User: The target is inositol monophosphatase from leotiomyceta, a large group of fungi; the sequence may be one domain of it. The enzyme removes phosphate from inositol monophosphate. The binder is a 78-residue miniprotein.
Target: MTRIKGSPPQKLPLAASPRPLAGLSNALVAVEWGSSRDGPNYDLKTDVFKKLAATRETGGAMVHSLRSLGSAALNIAAVAAGQLDAYWEGGCWAWDVCAGWCILEEAGGIMVSGNPGEWNPAVDERVYLAVRGAPAGQRELVEEFWGVIGDRKMDYSV
Starting binder: MIELDFDRIMRKVAKFSDEVIERMMKRADDDDDDDDDGDDDDDNGSYKKSKKKKIKKKFLKHFFQVLILFMLIVEQFQ

Modelled complex:
């Protein structure tokens, strides 16, 4: 049976109760590349991808899994629904992420800058880190992720 | 288990949509000279209306994409 569309109910169901987040090494993470495949922003994305995957012995975070789903909409929906723990991307336009941002926040998740240090990004930040709803561990996961990036940043101001 | 409040989501969407439009329009005014802005009152008003409508259309398109994907994911894994 397919119940679709129309005016939906006043409340949306959530797929599952979120569990606490236990750090990057236990995290399901999505990273995206966007359309640009060269330059400093791309180089940083690939370096962060490498460090997220790499072992602790080599300075990596050794995340539990790392993937690229191919669209901001799918990644944010998956984080909001609890199927991913975090999603990081630079180069998105505000309209790519802001609708998902609203759904994510309502599901208990948070959106911070994907450049370290900014907990309250503007809607047009262009570099985003989404973290799923959880009763504990969100801040720690963000700080660990920002630690992988270090003192670097992606710049899409032009 | 958390039930999402659709009315609250839609209010957040409206607020974010307005903020996105304001920031995108301000940025275009500050930077962009090649797209026309002679600032001729009514003629520029029509152009800015069209640009604002284009941004709103993009926002709505992406909102419904995300909402549909979210609901499909929830249905598949509930």
């Amino acid at each position: 049976m397919t119940r679709i569309k129309g005016s939906p109910p006043q409340k949306l169901p959530l797929a599952a109760s979120p569990r606490p987040l236990a750090g990057l090494s236990n995290a399901l993470v999505a990273v995206e590349w966007g359309s640009s495949r060269d330059g400093p922003n791309y180089d940083l994305k690939t370096d962060v991808f490498k460090k997220l995957a790499a072992t602790r012995e080599t300075g990596g975070a050794m995340v539990h899994s790392l993937r690229s789903l191919g669209s901001a909409a799918l990644n944010i929906a998956a984080v909001a629904a609890g199927q991913l723990d975090a999603y990081w991307e630079g180069g998105c336009w505000a309209w790519d992420v802001c609708a998902g941002w609203c759904i994510l926040e309502e599901a208990g998740g948070i959106m911070v800058s994907g450049n370290p240090g900014e907990w309250n990004p503007a809607v047009d930040e262009r570099v985003y880190l989404a973290v799923r709803g959880a009763p504990a561990g969100q801040r720690e996961l963000v700080e660990e992720f920002w630690g992988v990036i270090g003192d670097r940043k992606m710049d899409y101001s032009v | 288990m958390i039930e999402l409040d659709f009315d609250r989501i839609m209010r957040k969407v409206a607020k974010f949509s307005d903020e996105v439009i304001e920031r995108m329009m301000k940025r275009a005014d500050d930077d962009d000279d090649d797209d026309d802005d002679g600032d001729d009152d009514d003629d520029n008003g029509s152009y800015k209306k069209s640009k604002k409508k284009k941004i709103k259309k993009k926002f709505l398109k992406h909102f419904f994409q995300v909402l549909i994907l979210f609901m499909l994911i929830v249905e598949q894994f509930q």
Where does the binder sit?

Expert: Mostly on a greasy surface formed by two target helices, residues 73-81 and 94-107, beside a strand at Lys11-Pro13. Acidic Glu105, Glu106 and Asp124 lie around it. The binder lays two helices here, and its first strand pairs with the target's strand. What this conversation calls a structure or a binding effect is a computational prediction, not a measurement.

User: Lys12 is on the binder's first helix. Does Lys12Phe compromise predicted binding relative to the working design?

Expert: Yes, the model expects it to. Lys12 rests on target Cys102 and forms salt bridges with Glu105 and Glu106. Phenylalanine cannot make those charge pairs, which probably matters, although the mutant has no dependable modelled pose to show what replaces them. The starting design stays the working design.

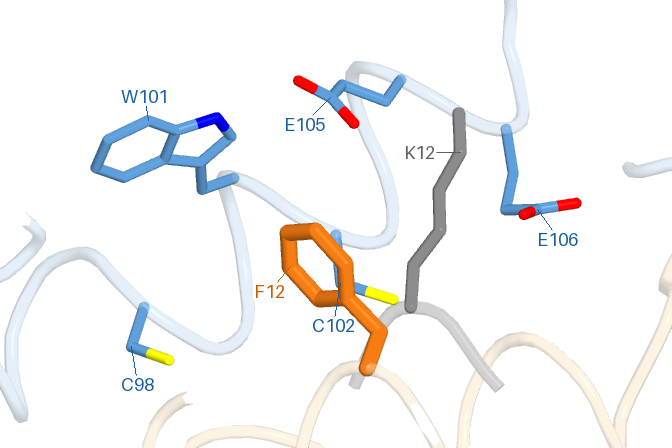
Close-up of Lys12Phe, old side chain gray and new one orange, with target Cys98, Trp101, Cys102, Glu105 and Glu106 in blue. Only one of the repeated predictions is pictured each time, with dashes for its possible hydrogen bonds; the text follows the consensus of the predictions, so the two can differ.

User: Evaluate Arg8His/Glu19Trp/Gln78Trp: better binder, worse binder, or equivalent?

Expert: Worse binder, by prediction. On the first helix, Arg8 has a salt bridge to target Glu106 and Glu19 lies against Val123; Gln78, at the tail, only grazes Leu14. Histidine carries less positive charge than arginine, a possible cost, but the three mutations cannot be separated and the mutant's pose is unreliable. The working design is unchanged.

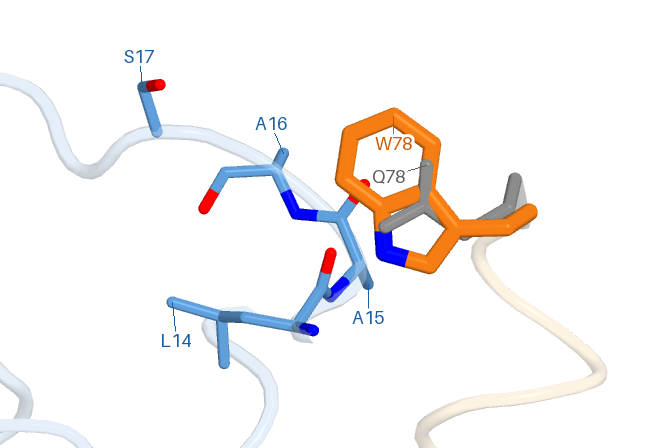
Close-up of Gln78Trp, laid onto the earlier design's pose, with target Leu14, Ala15, Ala16 and Ser17.

User: Might the Asp32Ala/Ile73Thr/Gln78Asn mutant be expected to bind the target more poorly?

Expert: Yes, poorer binding is expected. Asp32 is in a loop with no steady target contact, and Gln78 has little. Ile73, on the second helix, sits among Ala77, Ala78 and Ala81, where the more polar threonine plausibly fits less well. That is only an inference, since the mutations came together and give no trustworthy pose. The working design stands.

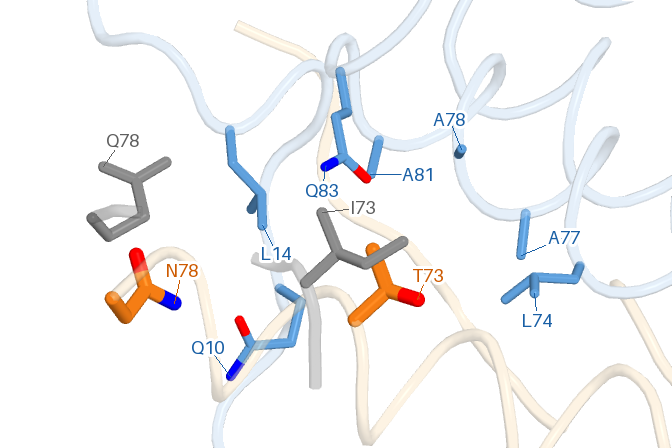
Close-up of Ile73Thr and Gln78Asn with target Gln10, Leu14, Leu74, Ala77, Ala78, Ala81 and Gln83.

User: For Arg8Lys/Val20Lys/Arg27Lys, which way does predicted binding move?

Expert: Downward: binding is predicted to deteriorate. Arg8Lys and Arg27Lys keep their positive charge, and Arg27 has no steady contact to lose. Val20, on the first helix, touches target Ala94 and Val123, so a charged lysine there is the likeliest problem. No single mutation is isolated, though, and the interface is not reliably modelled. The working design remains as it was.

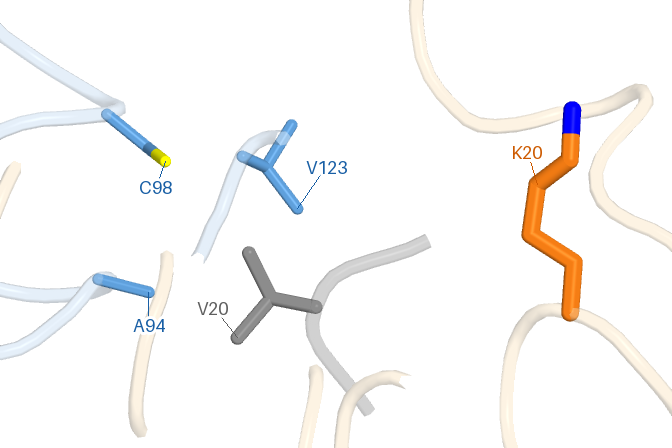
Close-up of Val20Lys, laid onto the earlier design's pose, with target Ala94, Cys98 and Val123.

User: Does Glu19Asp, alone on the first helix, compromise predicted binding?

Expert: No, it is predicted to match the working design. Glu19 touches target Val123, and the shorter aspartate loses that contact; elsewhere, Val66 lets go of Gly100. The prediction is about level anyway, so the Glu19 contact seems dispensable. As there is no gain, the mutation is not carried forward.

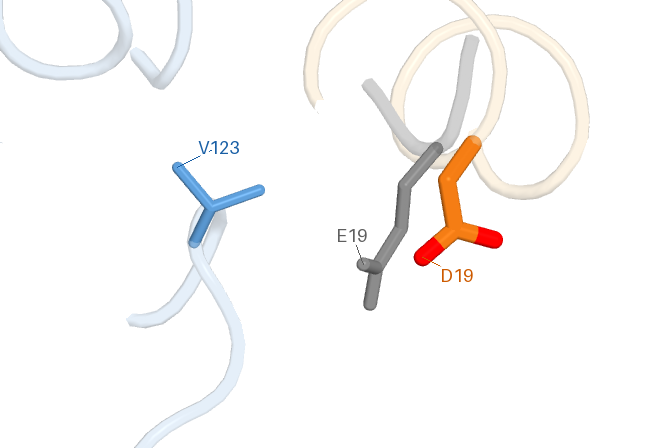
Close-up of Glu19Asp with target Val123.

User: Evaluate Ile2Leu/Leu4Tyr/Lys58Leu: better, worse, or equivalent?

Expert: Worse, by prediction. In the working design, Ile2 and Leu4 pair backbone to backbone with target Leu14 and Leu12, and Leu4 also touches Glu106 and Ala107. In the mutant both pairings disappear; Tyr4 leans on Pro9, Gln10 and Leu12 instead, while Leu58 still rests on Trp95. Losing the strand pairing is a likely cause, but the mutations cannot be ranked individually. The working design is kept.

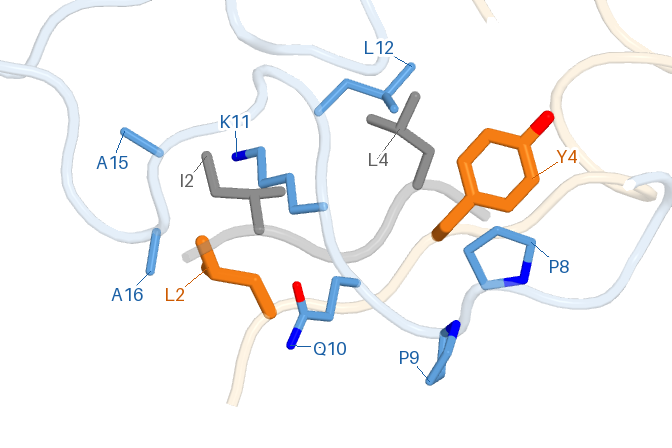
Close-up of Leu4Tyr and Ile2Leu with target Pro8, Pro9, Gln10, Lys11, Leu12, Ala15 and Ala16.

User: Might Phe6Asp/Arg27Trp/Phe59Trp be expected to bind more poorly?

Expert: Yes, and by a large predicted margin. Phe6, at the start of the first helix, covers target Leu12; Phe59, on the second helix, covers Trp95 and Cys98. Aspartate puts a negative charge where a greasy ring was, a plausible penalty. Tryptophan at 59 is also bulkier, and the blame cannot be divided without a dependable pose. The working design does not change.

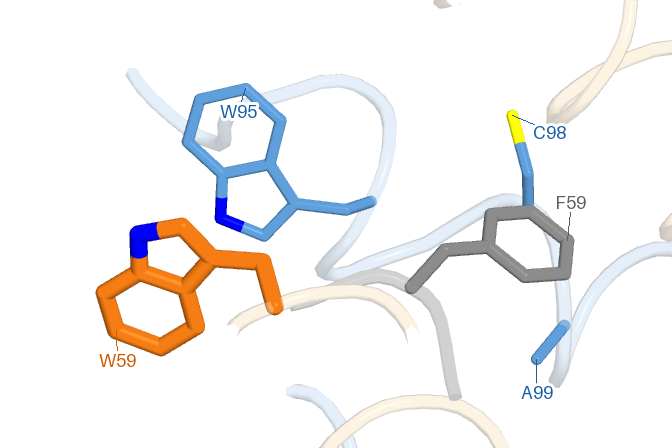
Close-up of Phe59Trp, laid onto the earlier design's pose, with target Trp95, Cys98 and Ala99.

User: For Ile2Thr/Asp7Met/Lys12Glu, what is the direction of any predicted change?

Expert: Sharply downward. Ile2 pairs with and touches target Leu14, while Asp7 has no steady contact. Lys12Glu turns a partner of Glu105 and Glu106 into a like charge, so repulsion is a reasonable suspicion. The combination does not prove it, and no reliable pose is available. The working design is retained.

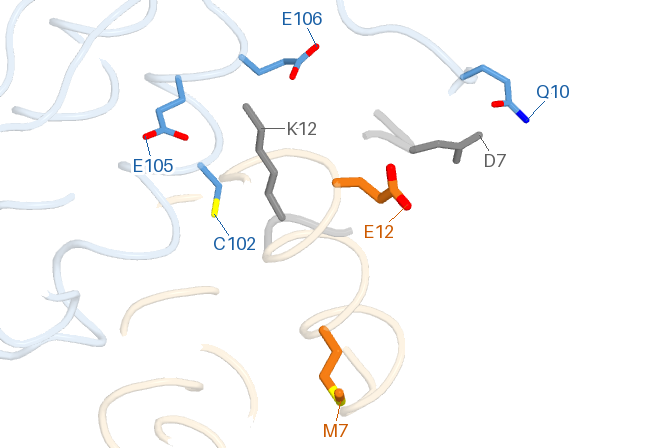
Close-up of Lys12Glu and Asp7Met, laid onto the earlier design's pose, with target Gln10, Cys102, Glu105 and Glu106.

User: Does Ile2Thr/Ile9Val/His62Tyr compromise predicted binding?

Expert: No, it is predicted to be about equal. Thr2 keeps a backbone pairing, now with target Leu12 rather than Leu14. Val9 still touches Glu106, as Ile9 did. On the second helix, Tyr62 stays against Trp95 but loses His62's hydrogen bond to Asp96. Small losses may be offset by new contacts from Val13 to Cys98 and Ala99. The trio is not carried forward.

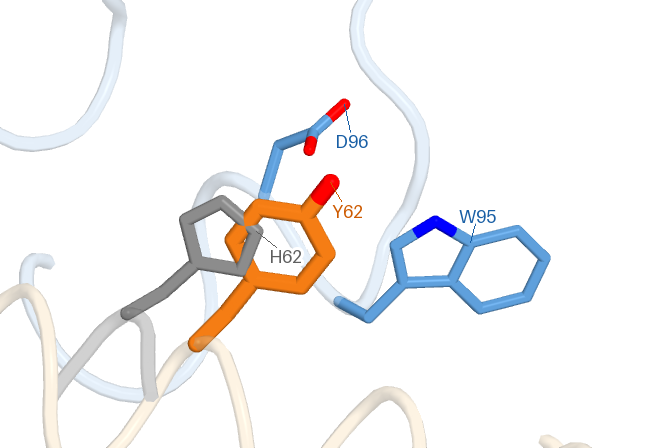
Close-up of His62Tyr with target Trp95 and Asp96.

User: Evaluate Ile9Lys on the first helix: better, worse, or equivalent?

Expert: Much worse, by prediction. Ile9 lies against target Glu106. Lysine's charge could in principle attract that glutamate, so charge pairing alone would not predict this result. Perhaps the position needs a nonpolar side chain, but the mutant's pose is too uncertain to confirm it. The working design stays.

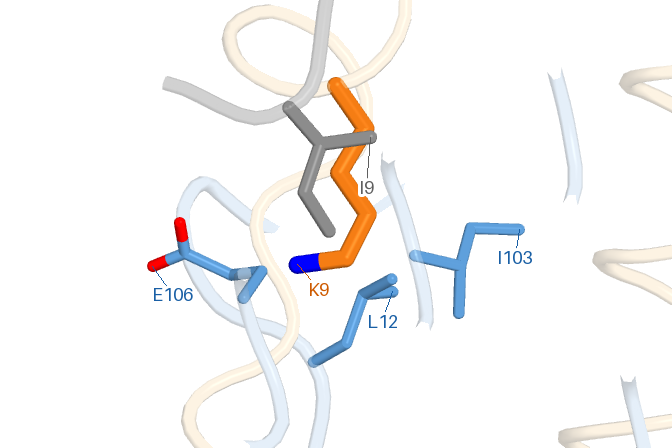
Close-up of Ile9Lys, laid onto the earlier design's pose, with target Leu12, Ile103 and Glu106.

User: Might Asp5Gln/Phe63Leu/Val74Ala be expected to bind more poorly?

Expert: Yes, poorer binding is expected. Asp5, on the strand, has a backbone hydrogen bond to target Glu106 that is lost in the mutant. On the second helix, Phe63 loses Ile103 and most of its hold on Ala99 as leucine, and Val74 loses Pro13 as alanine. Smaller side chains probably leave less greasy contact, though the whole pose also shifts and the shares are unknown. The working design is unaltered.

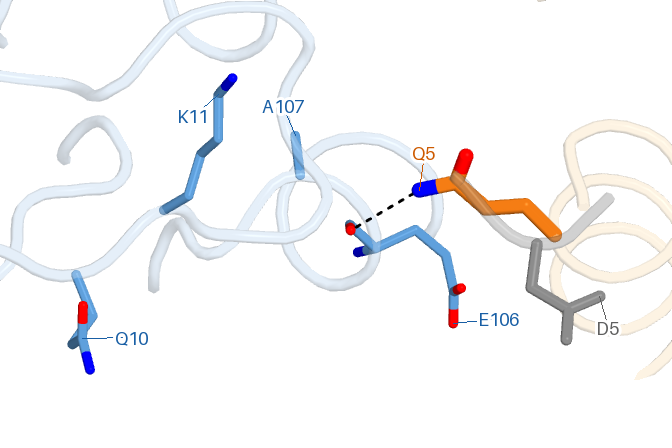
Close-up of Asp5Gln with target Gln10, Lys11, Glu106 and Ala107.

User: For Phe59Tyr alone, which way does predicted binding move?

Expert: Downward. Phe59 sits against target Trp95 and Cys98. Tyrosine keeps the ring but adds a polar hydroxyl, which may be unwelcome in that greasy spot; with no dependable pose, the contacts cannot settle it. Phe59 stays in the working design.

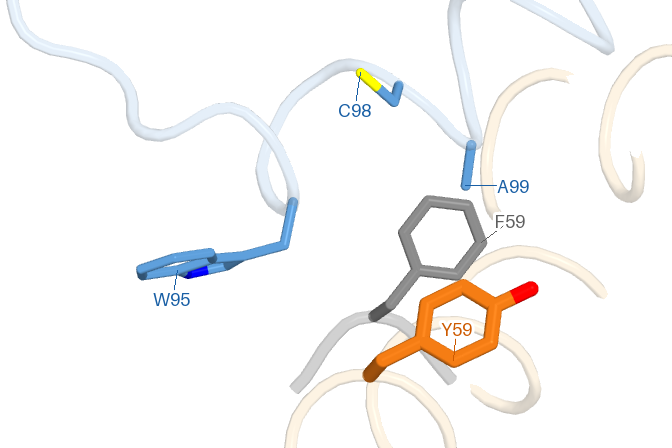
Close-up of Phe59Tyr, laid onto the earlier design's pose, with target Trp95, Cys98 and Ala99.

User: Does Met71Ser, on the second helix, compromise predicted binding?

Expert: No, it is predicted to match the working design. Met71 covers target Leu12, and the small, polar serine hardly reaches it. New contacts from Glu3 to Pro13 and Val13 to Ala99 may compensate for this and other small losses. The working design keeps Met71.

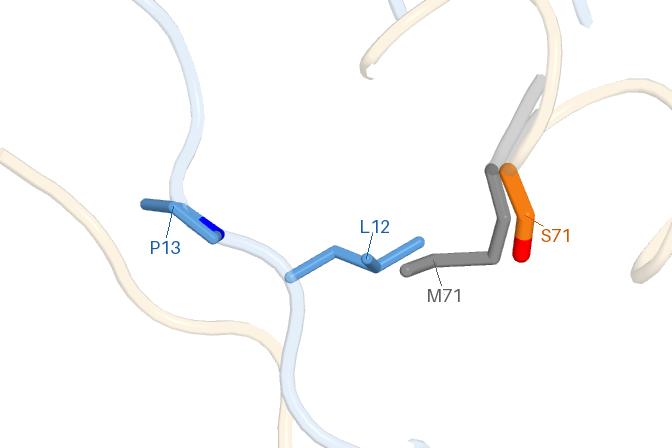
Close-up of Met71Ser with target Leu12 and Pro13.

User: Evaluate Ile2Thr by itself: better, worse, or equivalent?

Expert: Better, by prediction. Thr2 gives up the side-chain contact with target Leu14 but keeps the backbone pairing to it, so the greasy side chain seems unnecessary. Arg27 also gains a salt bridge with Asp124, while Lys12 loses its one to Glu105. The contacts do not fully explain the gain. Ile2Thr is carried forward in a new working design.

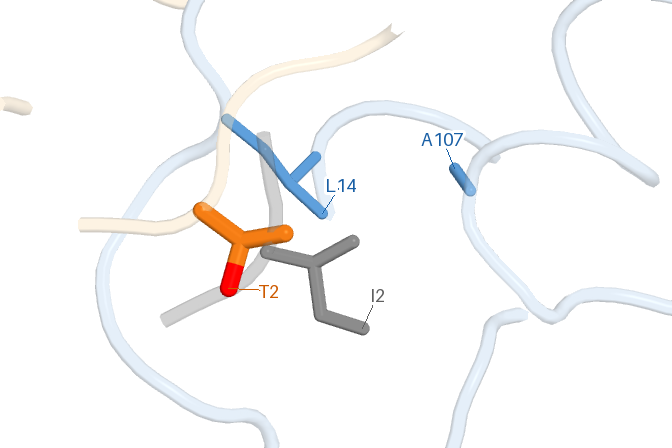
Close-up of Ile2Thr with target Leu14 and Ala107.

User: Starting from that Thr2 design, might Asp7Glu/Phe70Met/Val74Gly be expected to bind more poorly?

Expert: Yes, poorer binding is expected. On the second helix, Phe70 fills a pocket of target Leu14, Ala80, Ala81 and Ile103; methionine keeps only Ile103 of these, adding Leu12 and Ala77. Gly74 has no side chain to hold Leu14 as Val74 does. Reduced greasy contact is a fair inference, but the pose shifts and the effects are pooled. The Thr2 design remains the working design.

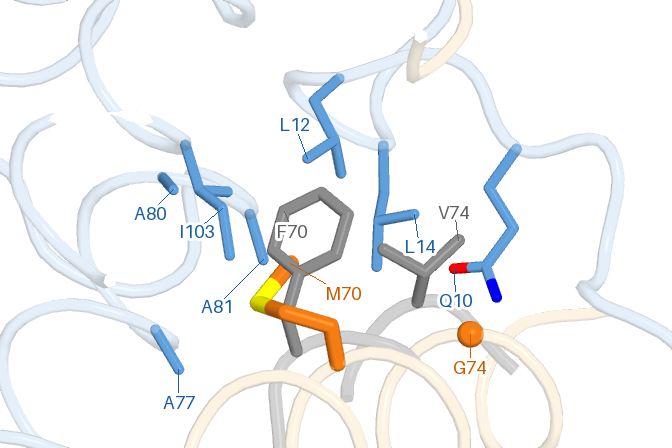
Close-up of Phe70Met and Val74Gly with target Gln10, Leu12, Leu14, Ala77, Ala80, Ala81 and Ile103.

User: For Phe6Leu/Phe70Trp/Ile73Met, what is the direction of any predicted change?

Expert: Downward. Leu6 loses Phe6's contact with target Leu12. Trp70 keeps Ala80, Ala81 and Ile103 but exchanges Leu14 for Leu12, and Met73 no longer touches Ala81. The poorer fit of these altered side chains may explain the result, without showing which matters most. The working design is still the Thr2 one.

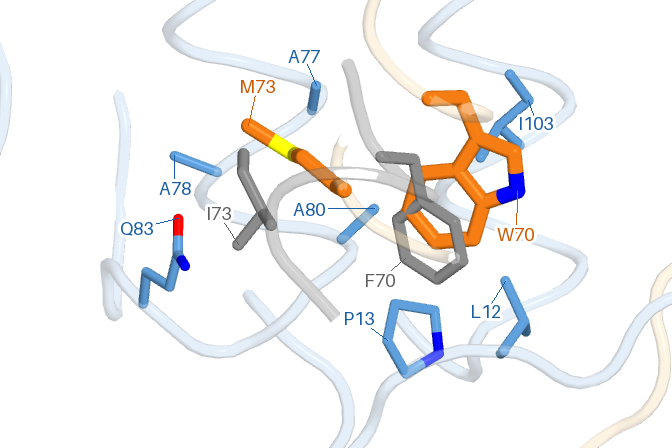
Close-up of Phe70Trp and Ile73Met with target Leu12, Pro13, Ala77, Ala78, Ala80, Gln83 and Ile103.

User: Does Phe59Leu/Leu72Phe/Phe77Met, all on the second helix, compromise predicted binding?

Expert: No, it is predicted to be a large improvement. Leu59 keeps target Trp95 and Cys98, losing only Ala94. Met77 touches Ala81 and Gly82 as well as Gln83, where Phe77 had Gln83 alone. Residue 72 has no steady target contact before or after. The wider reach of Met77 may help, but credit cannot be split among the three. All are carried forward.

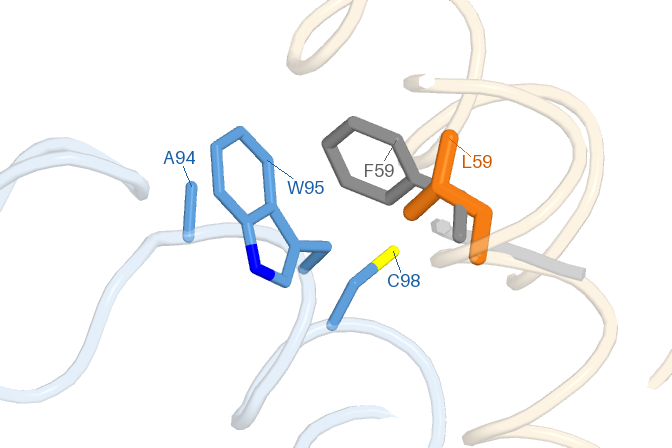
Close-up of Phe59Leu with target Ala94, Trp95 and Cys98.

User: Which design is best overall, then?

Expert: This one, which carries Ile2Thr/Phe59Leu/Leu72Phe/Phe77Met and is predicted to bind far better than the start.
Final binder: MTELDFDRIMRKVAKFSDEVIERMMKRADDDDDDDDDGDDDDDNGSYKKSKKKKIKKKLLKHFFQVLILFMFIVEQMQ

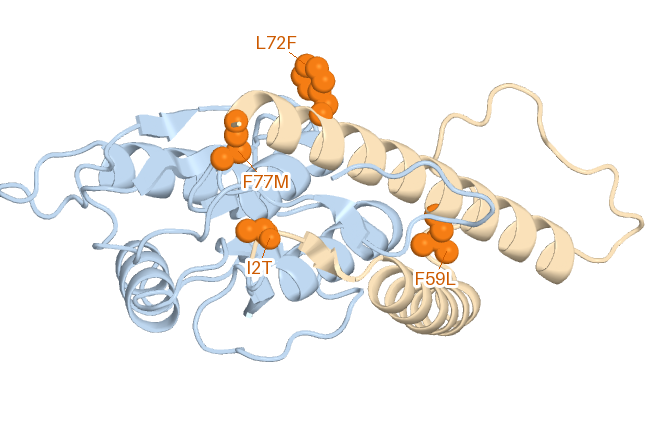
The whole final complex, target pale blue and binder pale orange, with the side chains that differ from the start as orange spheres.

User: What does this target want from a binder?

Expert: The predictions favor a greasy core with positive charge at its acidic edge. On the second helix, Phe70 and Ile73 meet the target's alanine-rich helix, with Val74 beside them near Leu14; every replacement tried at these positions comes in a worse mutant, though always alongside others. Position 59, against Trp95 and Cys98, seems to want a nonpolar side chain of moderate size: tyrosine alone is predicted worse, tryptophan appears in a much worse combination, and leucine in the best one.

On the first helix, keep Lys12 facing Glu106, and keep position 9 nonpolar: lysine there is strongly disfavored, while valine is tolerated within a neutral trio. Arg8 and Arg23 also pair with acidic target residues, Glu106 and Asp124, but Arg8 is changed only in combinations and Arg23 never. Lysine at Val20 and aspartate at Phe6 look risky, again without isolated proof.

At the strand, preserve the backbone pairing with Leu12 and Leu14; threonine at position 2 does this and is favored on its own. Glu19 and Met71 leave more freedom, since Glu19Asp and Met71Ser are each predicted neutral.